Fitting a nanobody to a LuxR family protein

The target was a bacterial regulatory protein of the LuxR family from Oxalobacteraceae, possibly a single domain of it. The site of interest was a short strand with the helices and loops around it.

Target sequence: MYILENRPLMLAPREQGYLLRVIEAAPRAGGSHDLFLWTQGEFQALLPHQIMVCLHFDGAGQVRHAACLHGGTADAALLGRLADPQRGLAPRLARHHRCSGGAAPPPALLEELRHTGLQHMMGRGSDDLPGGASFFALFGLPQAPAAQQLYLLDLLLPYLHMALLRLAGGPAAAPAMRAASVREVEILRWVKEGKSNHEIGAILGISGWTVKSHLQRIYKLLEVANRTQAVSRGIALRWFEQHAA

Starting nanobody sequence: QVQLQESGGGLVQAGGSLRLSCTTSGFSIVIGGLSWFRQAPGEEREFVGAISAIGGWTDYADSVKGRFTISRDNAKNTFYLQMNSLKTEDTAVYYCAASKFFVLPSRNPDNYEYWGQGTQVTVSS

In silico complex, binder last:
Amino acid sequence: MYILENRPLMLAPREQGYLLRVIEAAPRAGGSHDLFLWTQGEFQALLPHQIMVCLHFDGAGQVRHAACLHGGTADAALLGRLADPQRGLAPRLARHHRCSGGAAPPPALLEELRHTGLQHMMGRGSDDLPGGASFFALFGLPQAPAAQQLYLLDLLLPYLHMALLRLAGGPAAAPAMRAASVREVEILRWVKEGKSNHEIGAILGISGWTVKSHLQRIYKLLEVANRTQAVSRGIALRWFEQHAA
Amino acid sequence: QVQLQESGGGLVQAGGSLRLSCTTSGFSIVIGGLSWFRQAPGEEREFVGAISAIGGWTDYADSVKGRFTISRDNAKNTFYLQMNSLKTEDTAVYYCAASKFFVLPSRNPDNYEYWGQGTQVTVSS
Repeated sequence: MYILENRPLMLAPREQGYLLRVIEAAPRAGGSHDLFLWTQGEFQALLPHQIMVCLHFDGAGQVRHAACLHGGTADAALLGRLADPQRGLAPRLARHHRCSGGAAPPPALLEELRHTGLQHMMGRGSDDLPGGASFFALFGLPQAPAAQQLYLLDLLLPYLHMALLRLAGGPAAAPAMRAASVREVEILRWVKEGKSNHEIGAILGISGWTVKSHLQRIYKLLEVANRTQAVSRGIALRWFEQHAA
Repeated sequence: QVQLQESGGGLVQAGGSLRLSCTTSGFSIVIGGLSWFRQAPGEEREFVGAISAIGGWTDYADSVKGRFTISRDNAKNTFYLQMNSLKTEDTAVYYCAASKFFVLPSRNPDNYEYWGQGTQVTVSS
């Protein structure tokens, strides 16, 4: 059960279908053009927007990478007002989001947005995903975001984060590392699908304890510390592409 | 129909200087992310440097930092790689690349939709 603002949210069947297709397509975003196209299909049906600014931060909290996804109608002055690493609305919104625990944007930022002609915005960040902090700001929404849009952005955040990491510098071909076994890929695929160790054990006909043992070997293979990092690394290494989304 | 064309390559003695140009058509460099990559024979394409569309932010590979400078002339829709204190290790085919989506420099070649054909730079001892 997902709880935003202390209320459970339920997606209509149409929205569930869009969400599944958006998630299934996420691994195919291999470059900046592919990322843009991914945000234009069913993603637009779920979260309509004119411009998305994607930010990745270094350990000091400075913007390390930024992408500004737009349909070609934005000019350089507008892009600067939104995405400039020092003065842009998106980096300032990211700072406010971190300091306030995700509170609504300050009125001063909303006033600056109004002068751009982009009426509404929303943003969400992640500090707890592997590869560093990220933030995603959507501008030019048709109306003020409701709890459902914020919920959908929260659900999509890990996929946006992983897509941004691939673009921001993506792992080069890893130095010689042993190939993952079929069993290791199977287990990590079910982890990516959100299954618990017990559930994975039931699917594969082994104990949850045996699943944990396999995961420990996977963490060592991938040089990661936890299941979230392992999924992120497996996506970056394209472990899941042979079994289709 | 975006086209990028490098020019200015050639033979130069170690310690010398060279300026490469990348002339673009069908694409405004004012809004694009701009970069240079290079490739020596038998090696993978290597990041050299990039400059943002906005704010003048730059990033350079450690091997060229302090010696190479990227700049642009928006009026000519052209950007440049000034290479100083050249070494024999700088010998490669140099490629320019551009993206309409990025506002900060990117080392990842997959972030650039448009590429030039390359120009040879040879640094003799």

Every structure and outcome here is a computed view of the interface, and none was measured in a lab. Each variant was made from and compared with the best design so far, called the reference. Numbering runs sequentially along each chain, and all edits are in the nanobody, whose binding loops are CDR1, CDR2 and CDR3.

The first variant, F101→L + V103→M, changed two hydrophobic CDR3 residues. Their contacts were unknown, since the starting design could not be placed reliably on the target. In this variant, the binder's predicted hold was weaker. Its placement was also uncertain, so contacts could not explain the drop.

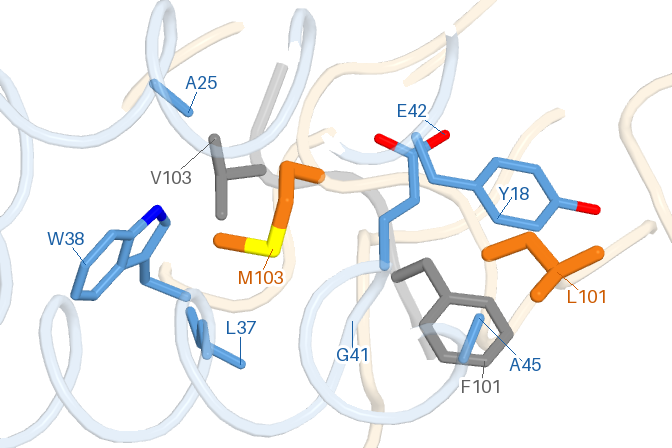
F101→L + V103→M near target L37, W38 and E42, with the old binder laid onto the new pose, old side chains in gray, new ones in orange and target residues in blue. Only one of the repeated predictions is pictured each time, with dashes for its possible hydrogen bonds; the discussion ignores those that don't recur across predictions.

D110→N replaced a CDR3 aspartate, also of unknown contacts, with its neutral amide. The mutant was expected to bind far more avidly, and it became the reference. The nanobody now had a defined position, with N110 grazing target G30, G31 and S32. Since the two side chains are similar in shape, removing the negative charge probably mattered most.

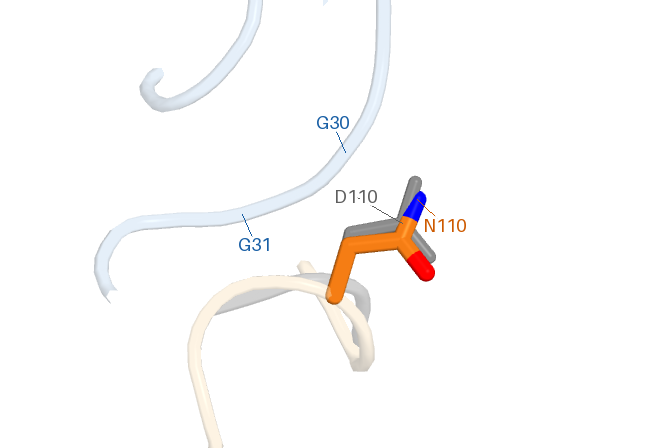
D110→N beside target G30 and G31.

V30→Y + N111→E altered a CDR1 valine that brushed target A76 and a CDR3 asparagine. That asparagine lay against target L167 and hydrogen-bonded to its backbone, while its own backbone bonded to target S32. For predicted binding, the pair was very harmful. No reliable complex emerged. A negative charge may again have been unwelcome here, though the bulky tyrosine could share the blame.

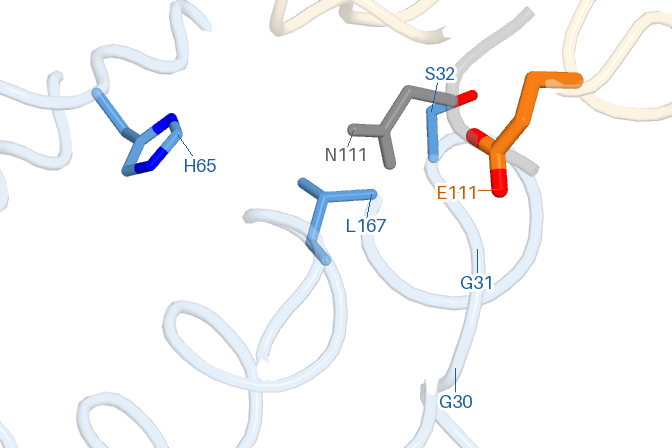
N111→E with target S32, H65 and L167.

F101→S + N111→E combined the same glutamate with a small polar residue at 101. In the reference, F101 nestled among target S32, H33, F36 and L69, and its backbone paired with that of target C68. Modelled binding was severely impaired. The nanobody had no clear placement, plausibly because it lost both a ring covering a partly hydrophobic patch and the amide that bonded to target L167.

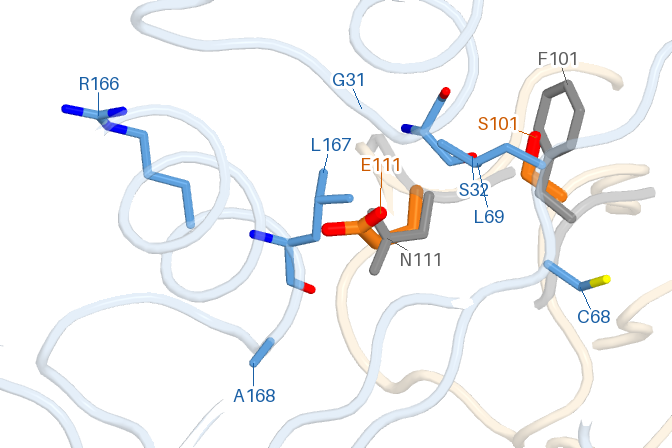
F101→S + N111→E laid onto the reference pose, near target S32, C68, L69 and L167.

K100→N + F101→M + N111→D changed those two positions along with K100, whose backbone hydrogen-bonded to target H70. The binder's computed hold was much weaker, and its position became uncertain. Methionine lacks phenylalanine's flat face, and aspartate's side chain cannot donate a hydrogen bond as asparagine's does, but no edit could be singled out.

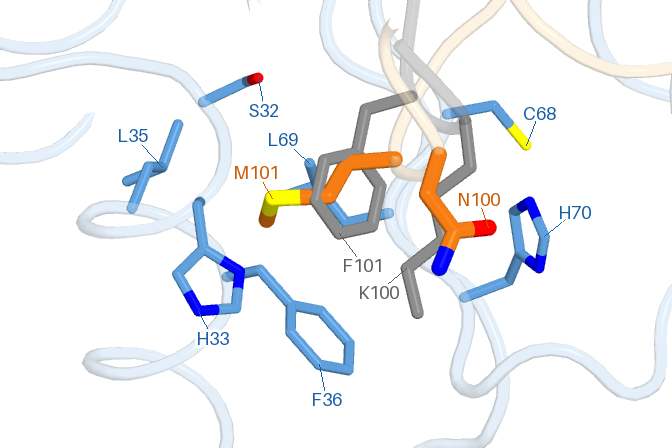
K100→N + F101→M laid onto the reference pose, near target H33, F36, L69 and H70.

I54→L + S99→G + F101→V extended the changes to CDR2, where I54 rested on target L79 and G80. S99, two residues before the F101 ring, only skimmed target S32. This mutant was expected to bind far less avidly than the reference. No dependable contacts could be read. Valine may have been too short to replace the ring, and glycine may have loosened CDR3.

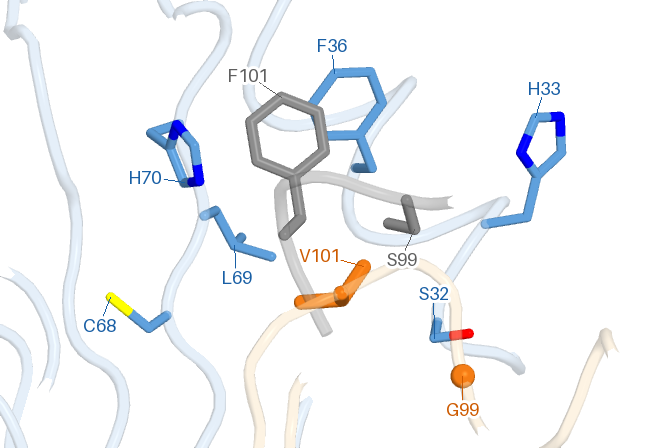
S99→G + F101→V with target S32, H33, F36 and L69.

S28→T + P109→R changed one residue in CDR1 and one in CDR3, neither in steady contact with the target. For predicted binding, the pair was beneficial, and both edits were carried forward. The new residues made no lasting contact either. Binder V30 and K100 gained packing on target A76 and H70 respectively, while binder I31 left target A76 and L79. The benefit was presumably indirect, perhaps through loop shape.

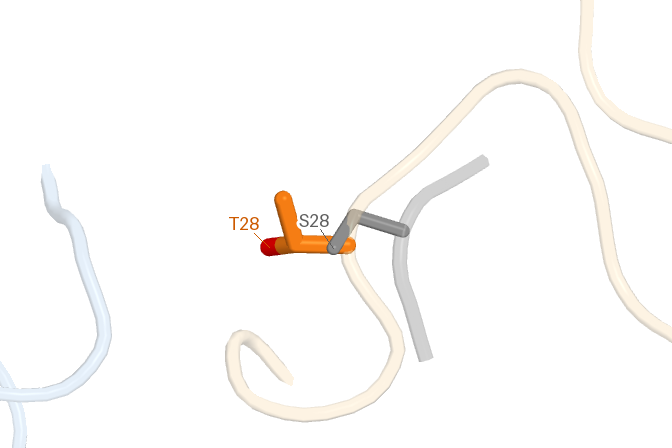
S28→T, with no target residue close enough to draw.

G32→L + W57→S enlarged a CDR1 glycine that had no steady partner and shrank a CDR2 tryptophan that lay on target P85 and Q86. Modelled binding was impaired. Neither new residue engaged the target, and binder K100 lost its packing on target H70, although binder I31 regained its earlier contacts. Losing the broad ring against the target's proline seemed the likeliest cost.

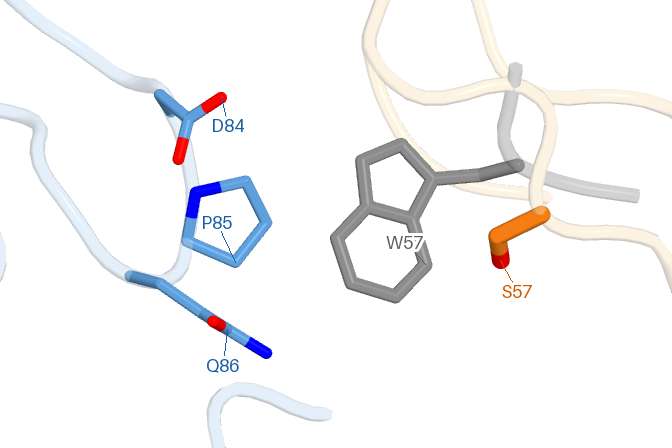
W57→S beside target D84, P85 and Q86.

V30→N + F102→Q + V103→W replaced three hydrophobic residues. V30 touched target A76, F102 touched target S32, A67 and L167, and V103 sat on target A66 and L79, pairing backbones with A66. The binder's predicted hold was much weaker. Q102 hydrogen-bonded to target S32 and H65, and W103 added contacts with target G80 and A83, but N30 only grazed its old partner. Binder I54 shifted from target L79 and G80 to A76, and binder E113 lost its bond to target S32. The tryptophan may have crowded out I54, a reminder that new contacts can cost existing ones.

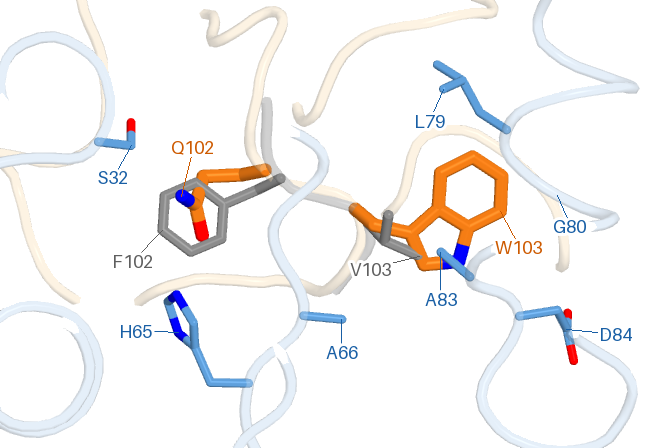
F102→Q + V103→W with target S32, H65, A66, L79, G80 and A83.

F101→T + L104→Y + N110→S lay entirely in CDR3. F101 by now also touched target H70, L104 fitted against target V63, H65, A66 and P85, and N110 still grazed target G30 to S32. The mutant was expected to bind far less avidly. It could not be placed with confidence. Threonine may have underfilled one patch while tyrosine overfilled another, and the serine's part was unclear.

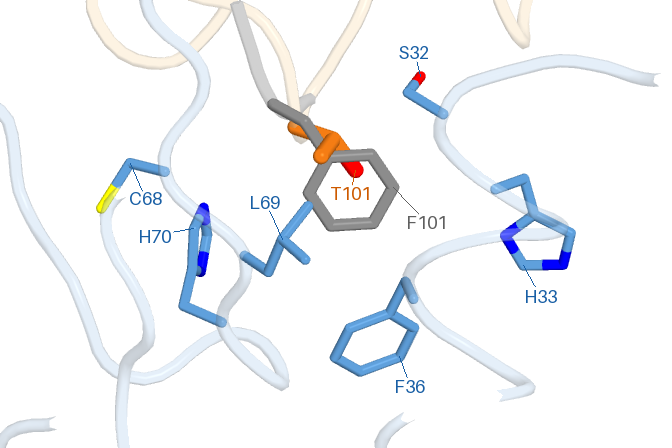
F101→T laid onto the reference pose, near target H33, F36, L69 and H70.

L104→R + N111→T + E113→T replaced that same leucine, the asparagine linking target S32 and L167, and a glutamate hydrogen-bonded to target S32. For computed binding, the combination was very harmful. It gave no trustworthy complex. A long, charged arginine probably suited the leucine's largely nonpolar patch poorly, and the threonines may have been too short to keep the side-chain bonds.

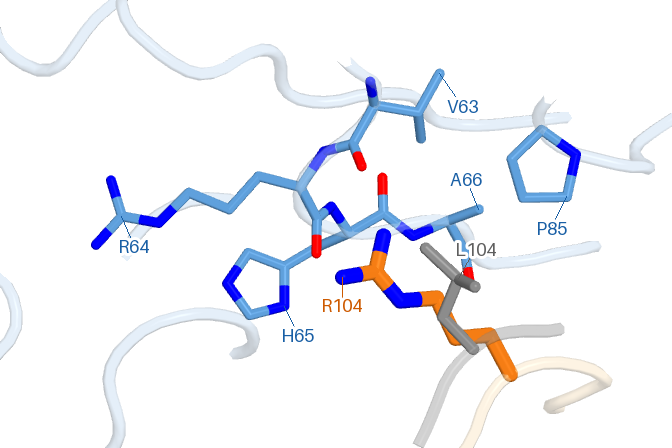
L104→R laid onto the reference pose, near target V63, H65, A66 and P85.

N111→F changed only the asparagine between target S32 and L167. Predicted binding was severely impaired. F111 bonded to target S32 through its backbone and pressed against target S32, H65, A67 and L167, but the hydrogen bond to L167 was gone. Binder F102 lost contact with target S32 and A67, while binder V103 picked up target A67 and C68. Extra packing apparently could not replace a compact, well-placed amide.

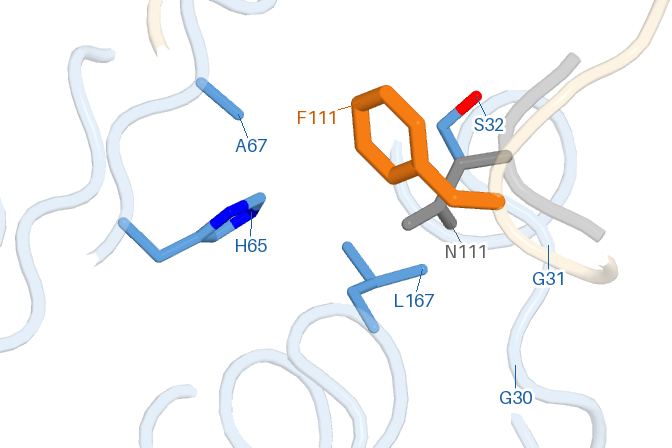
N111→F among target S32, H65, A67 and L167.

L104→P changed only the leucine lying on target V63, H65, A66 and P85. The binder's modelled hold was much weaker, with no settled position on the target. Like tyrosine and arginine, proline probably could not match leucine's fit, and its ring may also have bent the backbone running along the target's strand.

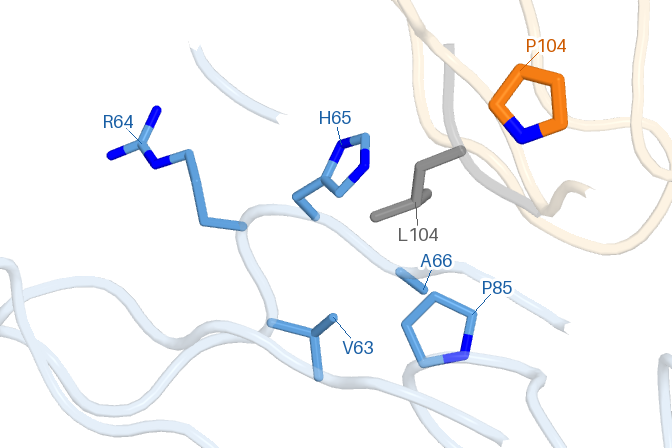
L104→P with target V63, H65, A66 and P85.

I29→F + G32→L + F102→T enlarged two CDR1 residues without steady contacts and removed the ring touching target S32, A67 and L167. The mutant was expected to bind far more avidly, and it became the reference. F29 reached target G72 and L32 reached target L79, while T102 only brushed target S32, H65 and A66. Binder K100 gained a bond to the backbone of target G71 and binder V103 spread onto target A67 and C68, though binder F101 left target H70. A smaller residue at 102 may have let CDR3 settle as CDR1 added packing. G32→L had made no steady contact alongside W57→S, so its role seemed to depend on the accompanying edits.

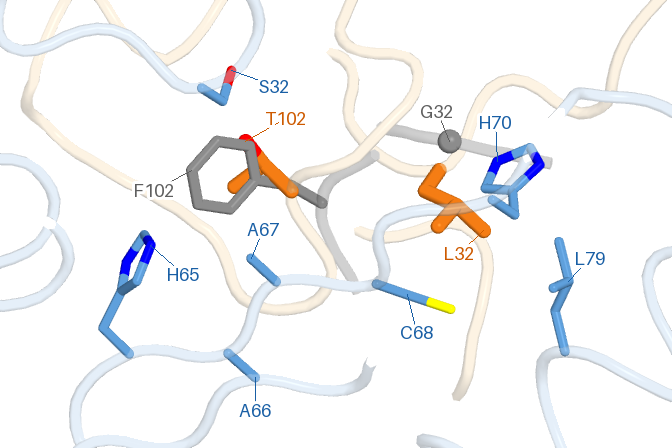
G32→L + F102→T with target S32, H65, A66 and L79.

V103→P replaced a valine that paired backbones with target A66 and lay against target A66, A67, C68 and P85. For predicted binding, the edit was very harmful. The complex was no longer well defined. Proline has no backbone NH and fits poorly in strands, so it probably disrupted that pairing.

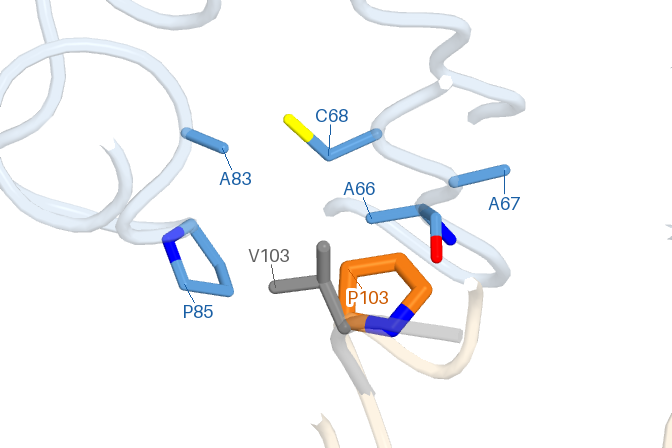
V103→P laid onto the reference pose, near target A66, A67, C68 and P85.

S106→L + N108→G + N111→H changed three residues around target L167. S106 skimmed it and target H65, N108 bonded to the backbones of target R166 and L167 and touched target G170, and N111 linked target S32 and L167. Modelled binding was severely impaired. L106 met target H65 and binder L104 gained a backbone bond to target A66, but G108 had no steady contact. H111 kept the bond to target L167 and lost the one to S32. The missing asparagine bonds likely outweighed the gains.

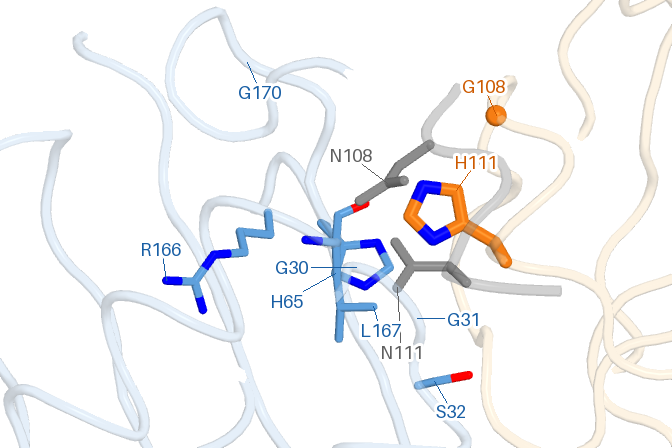
N108→G + N111→H with target S32, R166, L167 and G170.

The best design overall carried S28→T + I29→F + G32→L + F102→T + P109→R + D110→N. It was predicted to bind far better than the start, with a confidently modelled interface.

Final nanobody sequence: QVQLQESGGGLVQAGGSLRLSCTTSGFTFVILGLSWFRQAPGEEREFVGAISAIGGWTDYADSVKGRFTISRDNAKNTFYLQMNSLKTEDTAVYYCAASKFTVLPSRNRNNYEYWGQGTQVTVSS

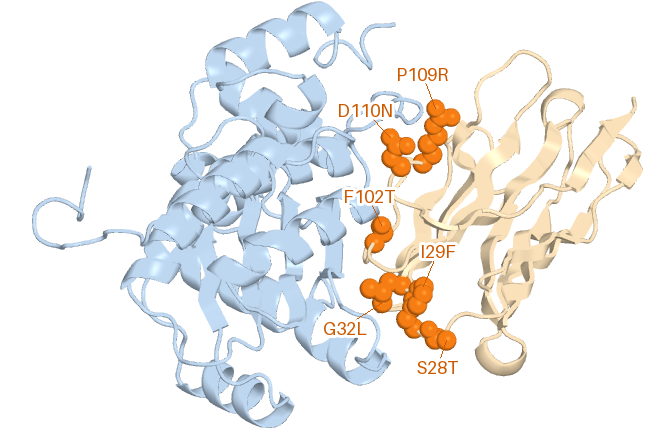
The whole final complex, with the target in pale blue, the binder in pale orange and side chains that differ from the start as orange spheres.

For this target, the predictions favored a CDR3 lying along the strand, with backbone bonds from binder 101 and 103 to target C68 and A66. They favored phenylalanine at 101, a compact valine at 103 and leucine at 104, with K100 bonding to target H70 and G71. Further along the binder, they preferred neutral asparagines at 108, 110 and 111, facing target S32, R166 and L167, with E113 also bonding to S32. Hydrophobic binder residues at 29, 30, 32, 54 and 57 covered parts of the target from G72 to Q86, and a small threonine was enough at binder 102.

The predictions argued against aspartate at 110, proline at 103 or 104, and phenylalanine at 111, each isolated by a single edit. Less directly, since those edits came in groups, they disfavored acidic residues at 111, bulkier residues at 103 or 104, and losing the rings at 57 and 101.